Designing a minibinder against flavodoxin

The target is a flavodoxin, a member of a family of small flavin-binding electron carriers.

Target sequence: MDILVGYATAHGSTREIAERLATKLSEAGLKAEARSMETVDDADAYNAFVLGSAVHGQTWLDSAKDFIRHNLDILGSRPVWIFSVGMPGALRGPWKRMADKEIPVIVESLPGDLSYQDHRLFSGVVGRDQLPVTGRILFHLLGGRFGDYRDWDAIDSWASGIADGLARG

The 84-residue starting binder: HLSPDEAALVRVFRRLKREMRRAGITGEEARRQQIKGILRAALKNRAVTDVEKRYYARALRHLEAGDYASASRVLLVRLSLHLN

The predicted pose of the binder on its target:
């Protein structure tokens, strides 16, 4: 079982999630590798897909959407899991609930009628050095907190679920 | 290190904080007034990109209409463009 963990990232935190997923799938005895989707011209070489992107403006990065668009036939005939990386962990109260409501918007923005087994929204990283001054001030006033909000236990558990799903066929 | 245009935004933020304290305005109302003031300053600031200004103008329109939730959503969407 050759698994592509395809990612699209602006600043690397999404890549690190993809790399962790690939590591956990490999520990489960699967042949998984993490690759930037924009470098993949050989999707037909893989039997299953785990695809994920940073979320910008309520949608995936263009390179991730291009990959899906260019490989719809392959992805339609093989098992696919998808994940999105956003800022929900940096938010509290009603803004965290609002992030949950954005999940259908993200999925609806993806190209075609992509068939997938499961979708997860993971928290990423909100670094002070990633935001311009205006953004830092506004993020603070909105009640946001800078930090690394990646839940590695949730990511590892999801990888175990993927491995179980592939074992059941 | 802040450029002169970036430093100007920090000075506006500090001024707005002082004004809220002097007026006795606290909590959500203080944050709303400070966000309005920052957005108005950002729309005139050369360190802020045209893309950012489009989002900020839309958020400000929502705030002026009393729709804090929609303004916050627009701002959070814009902030997402720097992340992950």
């Amino acid at each position: 079982m050759d698994i592509l963990v395809g990612y699209a990232t602006a600043h690397g935190s999404t890549r690190e999630i993809a790399e962790r997923l690939a590591t956990k799938l490999s520990e489960a005895g699967l042949k998984a590798e993490a690759r930037s989707m924009e470098t993949v011209d050989d999707a037909d070489a893989y039997n299953a897909f785990v695809l994920g992107s940073a979320v910008h403006g309520q949608t995936w990065l263009d390179s991730a959407k291009d990959f899906i668009r260019h490989n719809l036939d392959i992805l339609g005939s093989r098992p696919v899991w998808i994940f999105s990386v956003g800022m929900p962990g940096a938010l509290r109260g009603p803004w965290k609930r609002m992030a949950d409501k954005e999940i259908p918007v993200i999925v609806e923005s993806l190209p075609g009628d992509l068939s997938y087994q499961d979708h997860r929204l993971f928290s990423g990283v909100v670094g002070r050095d990633q935001l311009p001054v205006t953004g830092r001030i506004l993020f603070h006033l909105l009640g946001g907190r800078f930090g690394d909000y990646r839940d590695w236990d949730a990511i590892d558990s999801w990888a175990s679920g993927i491995a179980d799903g592939l074992a059941r066929g | 290190h802040l450029s002169p245009d970036e430093a100007a935004l920090v000075r506006v933020f500090r001024r707005l904080k002082r004004e809220m304290r002097r007026a006795g305005i606290t909590g959500e109302e203080a944050r709303r007034q400070q966000i309005k003031g920052i957005l108005r300053a950002a729309l005139k600031n050369r360190a802020v990109t045209d893309v950012e200004k489009r989002y900020y103008a839309r958020a400000l329109r929502h705030l002026e209409a009393g729709d804090y939730a929609s303004a916050s959503r627009v701002l959070l969407v814009r902030l997402s463009l720097h992340l992950n």

The target's site includes the T9 to T14 stretch, the neighboring segments around H56, G86 and V125, and a largely hydrophobic helical surface running from V133 to L142. The binder's first three helices meet that surface, while its fourth helix and short tail extend past the target's W95 toward the loops. All structures and binding outcomes here are computed predictions, not measurements. Each replacement is made in the binder, and each design is built from and compared with the running best, initially the starting binder.

Design 1. L9M + L79M leaves predicted binding about the same. In helix 4, the binder's L79 lies against the target's L131, G135 and F139; methionine keeps F139 and trades the others for L138. Position 9 only grazes the target with either side chain. A flexible hydrophobic substitute seems acceptable, but the starting binder remains the running best.

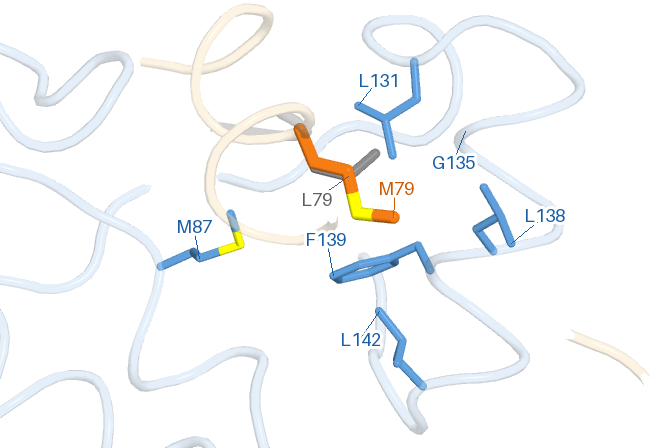
L79M near the target's L131, G135, L138 and F139, with the old side chain gray, the new one orange and target residues blue. Only one of the repeated predictions is pictured each time, with dashes for its possible hydrogen bonds; the discussion ignores those that don't recur across predictions.

Design 2. With Y56R + L75I + N84Q, predicted binding is much weaker. The variant cannot be placed reliably, so its contacts are unknown. Originally, the binder's Y56 rests on the target's T134 and L138, its L75 on L142, and its terminal N84 hydrogen-bonds to T9, A10, S13, T14, G86 and V125. Added charge, altered branching or a longer amide could each be responsible.

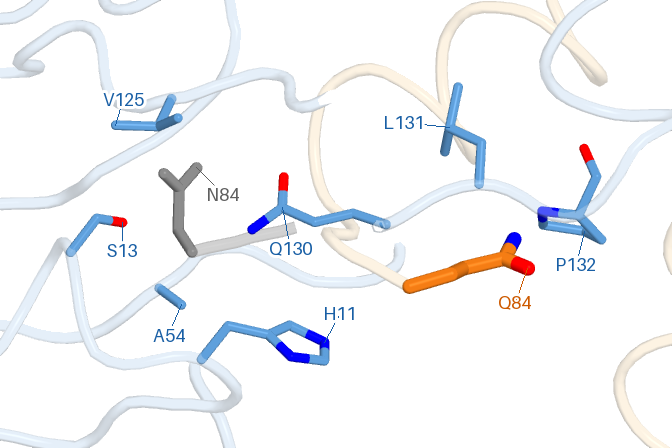
N84Q, laid onto the earlier design's pose, near the target's H11, S13, A54 and V125.

Design 3. F13Y + A69E + R78Y gives stronger predicted binding. In helix 1, tyrosine keeps the phenylalanine's contacts with the target's I137 and L141. In helix 4, E69 brushes the target's M98 instead of W95, and Y78 just reaches P132, where arginine had no lasting partner. The binder's I35 also gains the target's L138. These small shifts single out no cause, and all three replacements enter the running best.

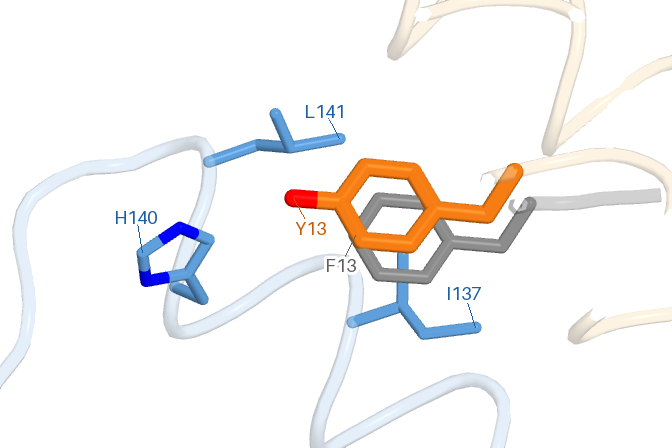
F13Y beside the target's I137, H140 and L141.

Design 4. I35L + L76V + N84L makes predicted binding much weaker. L35 loses the target's L138, and the shorter V76 touches L91 instead of M87, W95 and L142. At the tail, leucine gives up the asparagine's hydrogen bonds, forming a backbone bond to the target's Q130 instead. Losing that polar network is a plausible cause, though the packing changes may contribute.

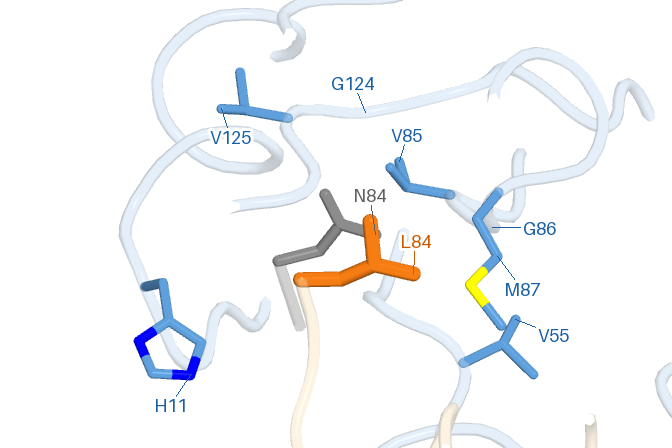
N84L among the target's H11, V85, G86 and G124.

Design 5. Predicted binding is essentially unchanged by Y68L + L81N. Either residue at binder position 68 only skims the target's W95. N81 stays against the target's H56 and adds hydrogen bonds to H56 and G57, while the binder's S80 loses its bonds to the same pair. Gain and loss may cancel, and the running best stands.

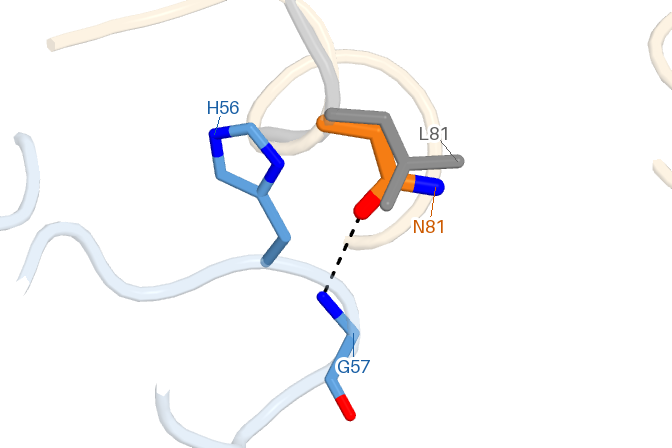
L81N next to the target's H56 and G57.

Design 6. Y68F + S80E produces little change in predicted binding. F68 sits more firmly on the target's W95. E80 retains the backbone bond to the target's H56 and exchanges serine's bond to G57 for packing and a hydrogen bond at M87. A longer, flexible polar residue apparently fits here, but neither replacement is kept.

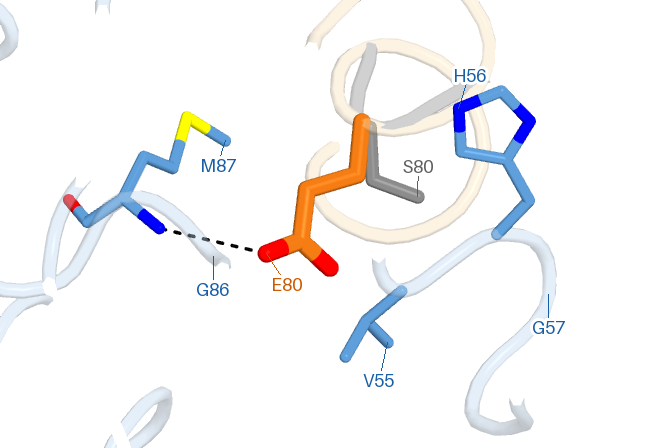
S80E near the target's H56, G57 and M87.

Design 7. For L9R + L81R, predicted binding stays about level. R9 turns a glancing contact with the target's T134 into a hydrogen bond, and R81 still lies against the target's H56, adding a backbone bond. Some hydrophobic contacts elsewhere are lost. Both positions seem to tolerate charge, and the running best is unchanged.

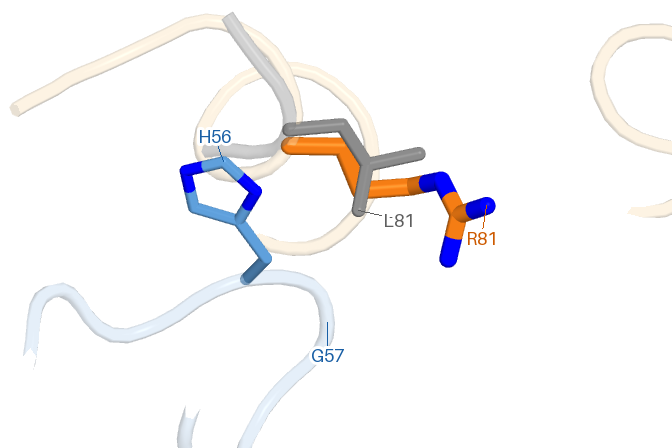
L81R beside the target's H56 and G57.

Design 8. Y78V + L81N + L83A weakens predicted binding. V78 no longer reaches the target's P132, and N81 behaves as in design 5. A83 keeps its backbone bond to the target's H56 but loses leucine's packing against M87, V126 and Q130. Since N81 was tolerated before, the shortened side chains are likelier causes, especially the alanine.

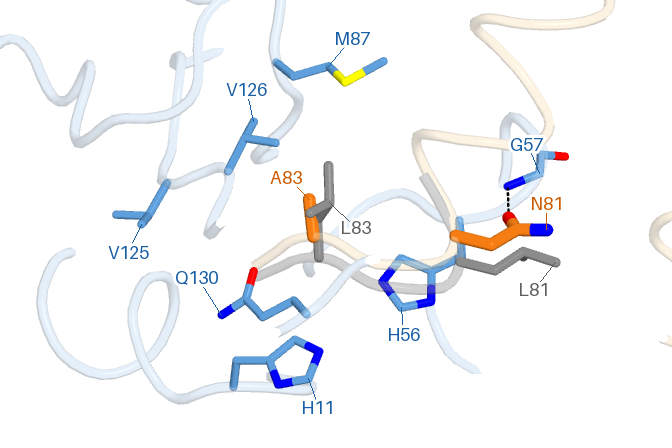
L83A + L81N near the target's H56, G57, M87, V126 and Q130.

Design 9. Predicted binding is stronger with Y56F + V77A. In helix 3, F56 keeps the contacts with the target's T134 and L138 without a hydroxyl, which may suit this nonpolar patch. A77 stays on the target's G57 but leaves Q58. The binder's E69 and Y78 settle against the target's M98 and G135, while I35 and L76 lose some packing. Neither replacement can be credited alone, and both join the running best.

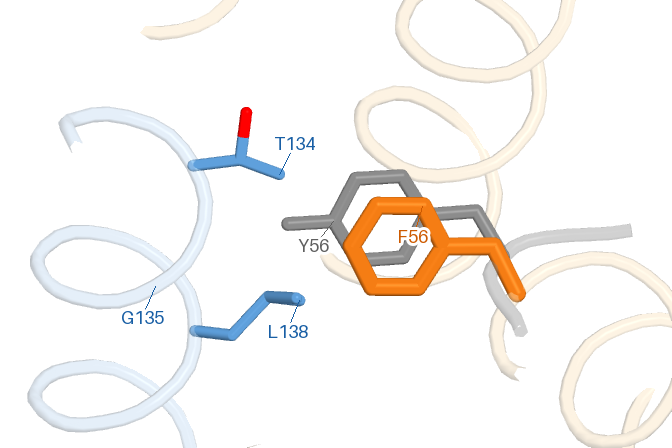
Y56F against the target's T134, G135 and L138.

Design 10. L76I + N84I leads to much weaker predicted binding. I76 keeps the target's L91 and adds W95. I84 packs against more of the target, including M87 and G124, but exchanges the asparagine's hydrogen bonds for a backbone bond to Q130. As with leucine, hydrophobic contact appears to be a poor substitute for satisfying this pocket's polar groups.

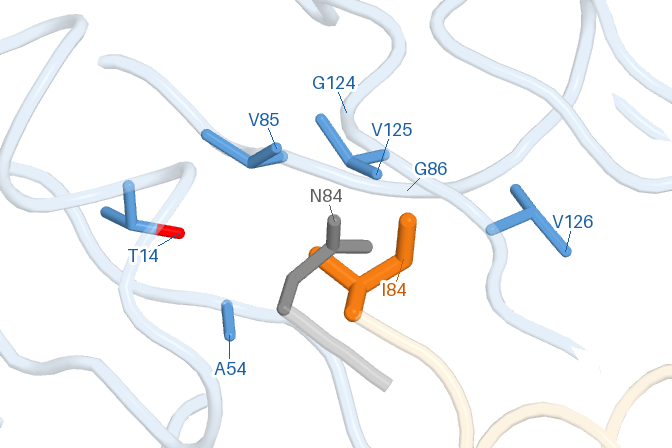
N84I among the target's T14, A54, V85, G86 and G124.

Design 11. Q34D + Y68M + Y78F has no clear effect on predicted binding. In helix 2, D34 still meets the target's L141, while M68 has only light contact with W95 and L142. F78 keeps the target's G135 and adds L138, suggesting that the tyrosine hydroxyl is dispensable. The running best stays as it is.

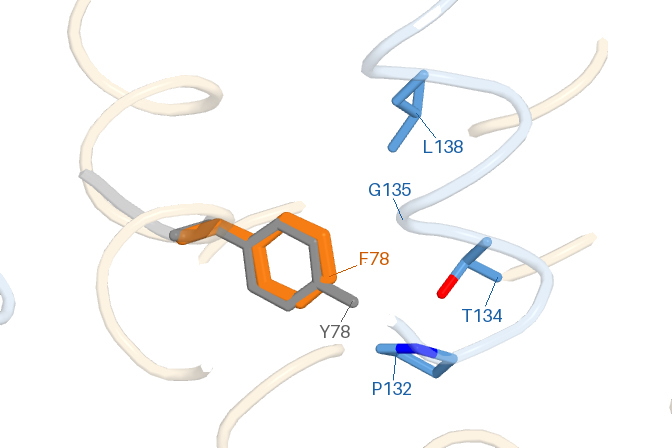
Y78F near the target's P132, G135 and L138.

Design 12. With I35F + A42V + L83I, predicted binding is weaker. The larger F35 spreads from the target's L141 onto L138 and L142, and V42 presses more closely on T134. However, the binder's I38, L75 and Y78 each lose a contact, and I83 keeps the target's M87 and V126 but misses Q130. Added bulk in helix 2 may displace its neighbors, or isoleucine may fit the tail's position less well.

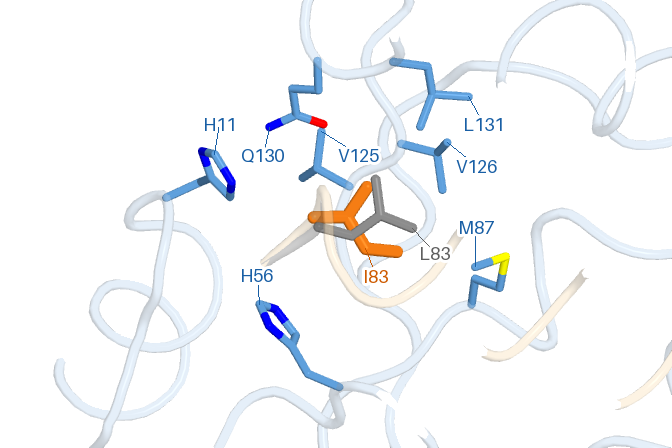
L83I near the target's H56, M87, V126 and Q130.

Design 13. F56Y + S80H yields much weaker predicted binding. The restored tyrosine touches the target's T134 and L138 as before. H80 keeps the backbone bond to the target's H56 but leaves G57, lying against G86 and M87 and bonding to the latter. Glutamate made a similar move without penalty, so the contacts do not explain the drop. The rigid ring may fit poorly, and the returning hydroxyl may add to the cost.

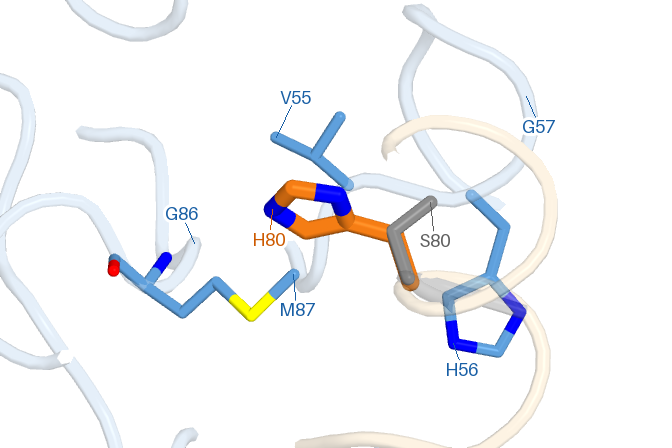
S80H near the target's H56, G57, G86 and M87.

Design 14. Predicted binding is much weaker for S72E + L83I + N84D. E72 keeps the target's W95 and swaps M98 for L142, while I83 again misses Q130. D84 bonds extensively along the target's T9 to T14 but loses the bonds to G86 and V125. Aspartate lacks asparagine's side-chain hydrogen-bond donor, which may matter here, although the other replacements could share the cost.

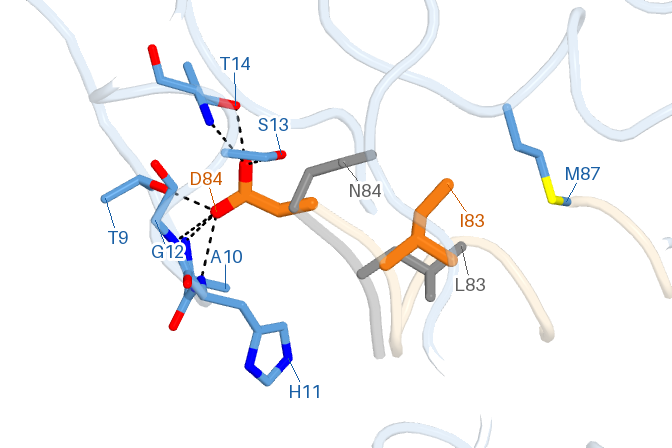
N84D + L83I by the target's T9 to T14 stretch and M87.

Design 15. Y78N + L79V + S80A gives weaker predicted binding. N78 has no lasting contact, and V79 keeps the target's L131 and F139 and gains M87, but both lose G135. A80 lacks the hydroxyl for bonding to the target's G57. That bond was also lost without penalty in designs 5 and 6, so poorer packing over G135 is the more persuasive explanation.

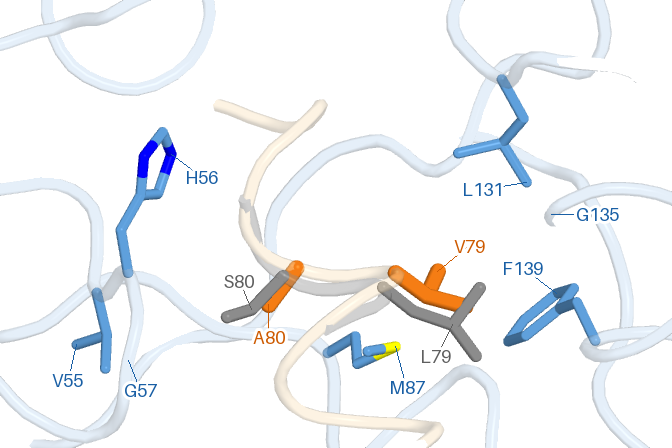
L79V + S80A near the target's G57, M87, L131, G135 and F139.

Design 16. L39F + H82Q + N84Y results in much weaker predicted binding. F39 still meets the target's L138, and Q82 preserves histidine's contacts with H11, L131 and P132. Y84 retains several backbone bonds but loses those to the target's S13 and V125. Its ring reaches the target's M87, which the binder's L83 no longer touches, suggesting that tyrosine crowds the pocket.

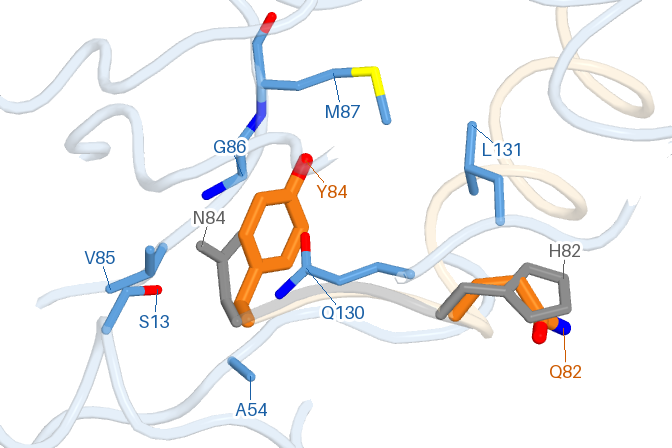
N84Y + H82Q near the target's S13, A54, G86, M87 and L131.

Design 17. S72A + A77Q leaves predicted binding much as it was. A72 keeps the target's W95 but loses M98, while Q77 moves from G57 to Q58, where it packs and forms a hydrogen bond. The new polar contact brings no evident net benefit, and neither replacement is kept.

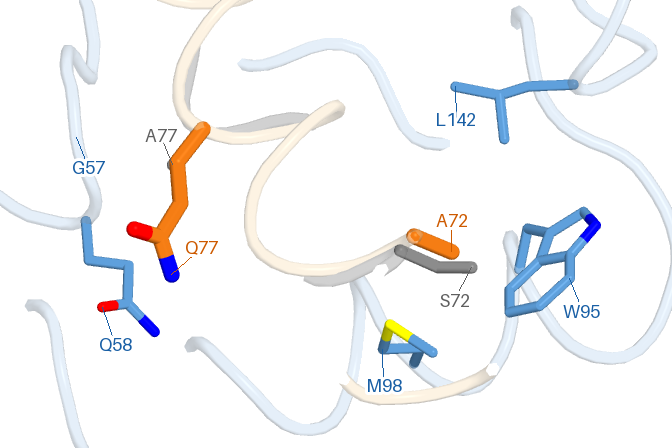
S72A + A77Q near the target's G57, Q58, W95 and M98.

The overall best is design 9, carrying F13Y + Y56F + A69E + V77A + R78Y. Its predicted binding is much stronger than the starting binder's, and its interface is modelled with confidence. In the final model, the binder's E69 and R73 also form salt bridges with the target's K101 and E102.

Final sequence: HLSPDEAALVRVYRRLKREMRRAGITGEEARRQQIKGILRAALKNRAVTDVEKRYFARALRHLEAGDYESASRVLLAYLSLHLN

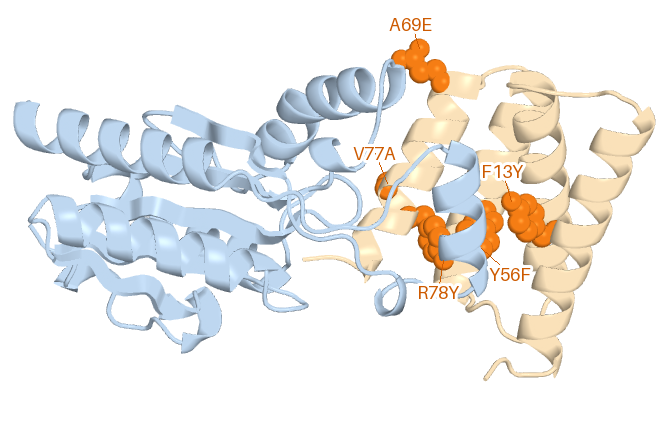
The final complex, with the target pale blue, the binder pale orange and side chains that differ from the start as orange spheres.

The predictions favor a binder that pairs a polar tail with a fitted hydrophobic face. Asparagine at binder position 84 links the target's T9 to T14 stretch with G86 and V125. Every design replacing it has much weaker predicted binding, although each also carries other replacements. Beside it, leucine is favored at 83 to cover the target's M87, V126 and Q130, and serine suits 80, with glutamate tolerated.

Against the target's helix from V133 to L142, the predictions favor aromatic rings at binder positions 13, 56 and 78, supported by aliphatic residues at 35, 38, 39 and 75, and leucine or methionine at 79. Alanine suffices at 77, and glutamate at 69 complements the target's K101. Binder positions 9, 68 and 81 accept varied side chains. The changes to avoid, judging from these combined replacements, are any substitution of N84, histidine at 80, alanine or isoleucine at 83, smaller side chains at 78 and 79, and added bulk at 35 and 42 together.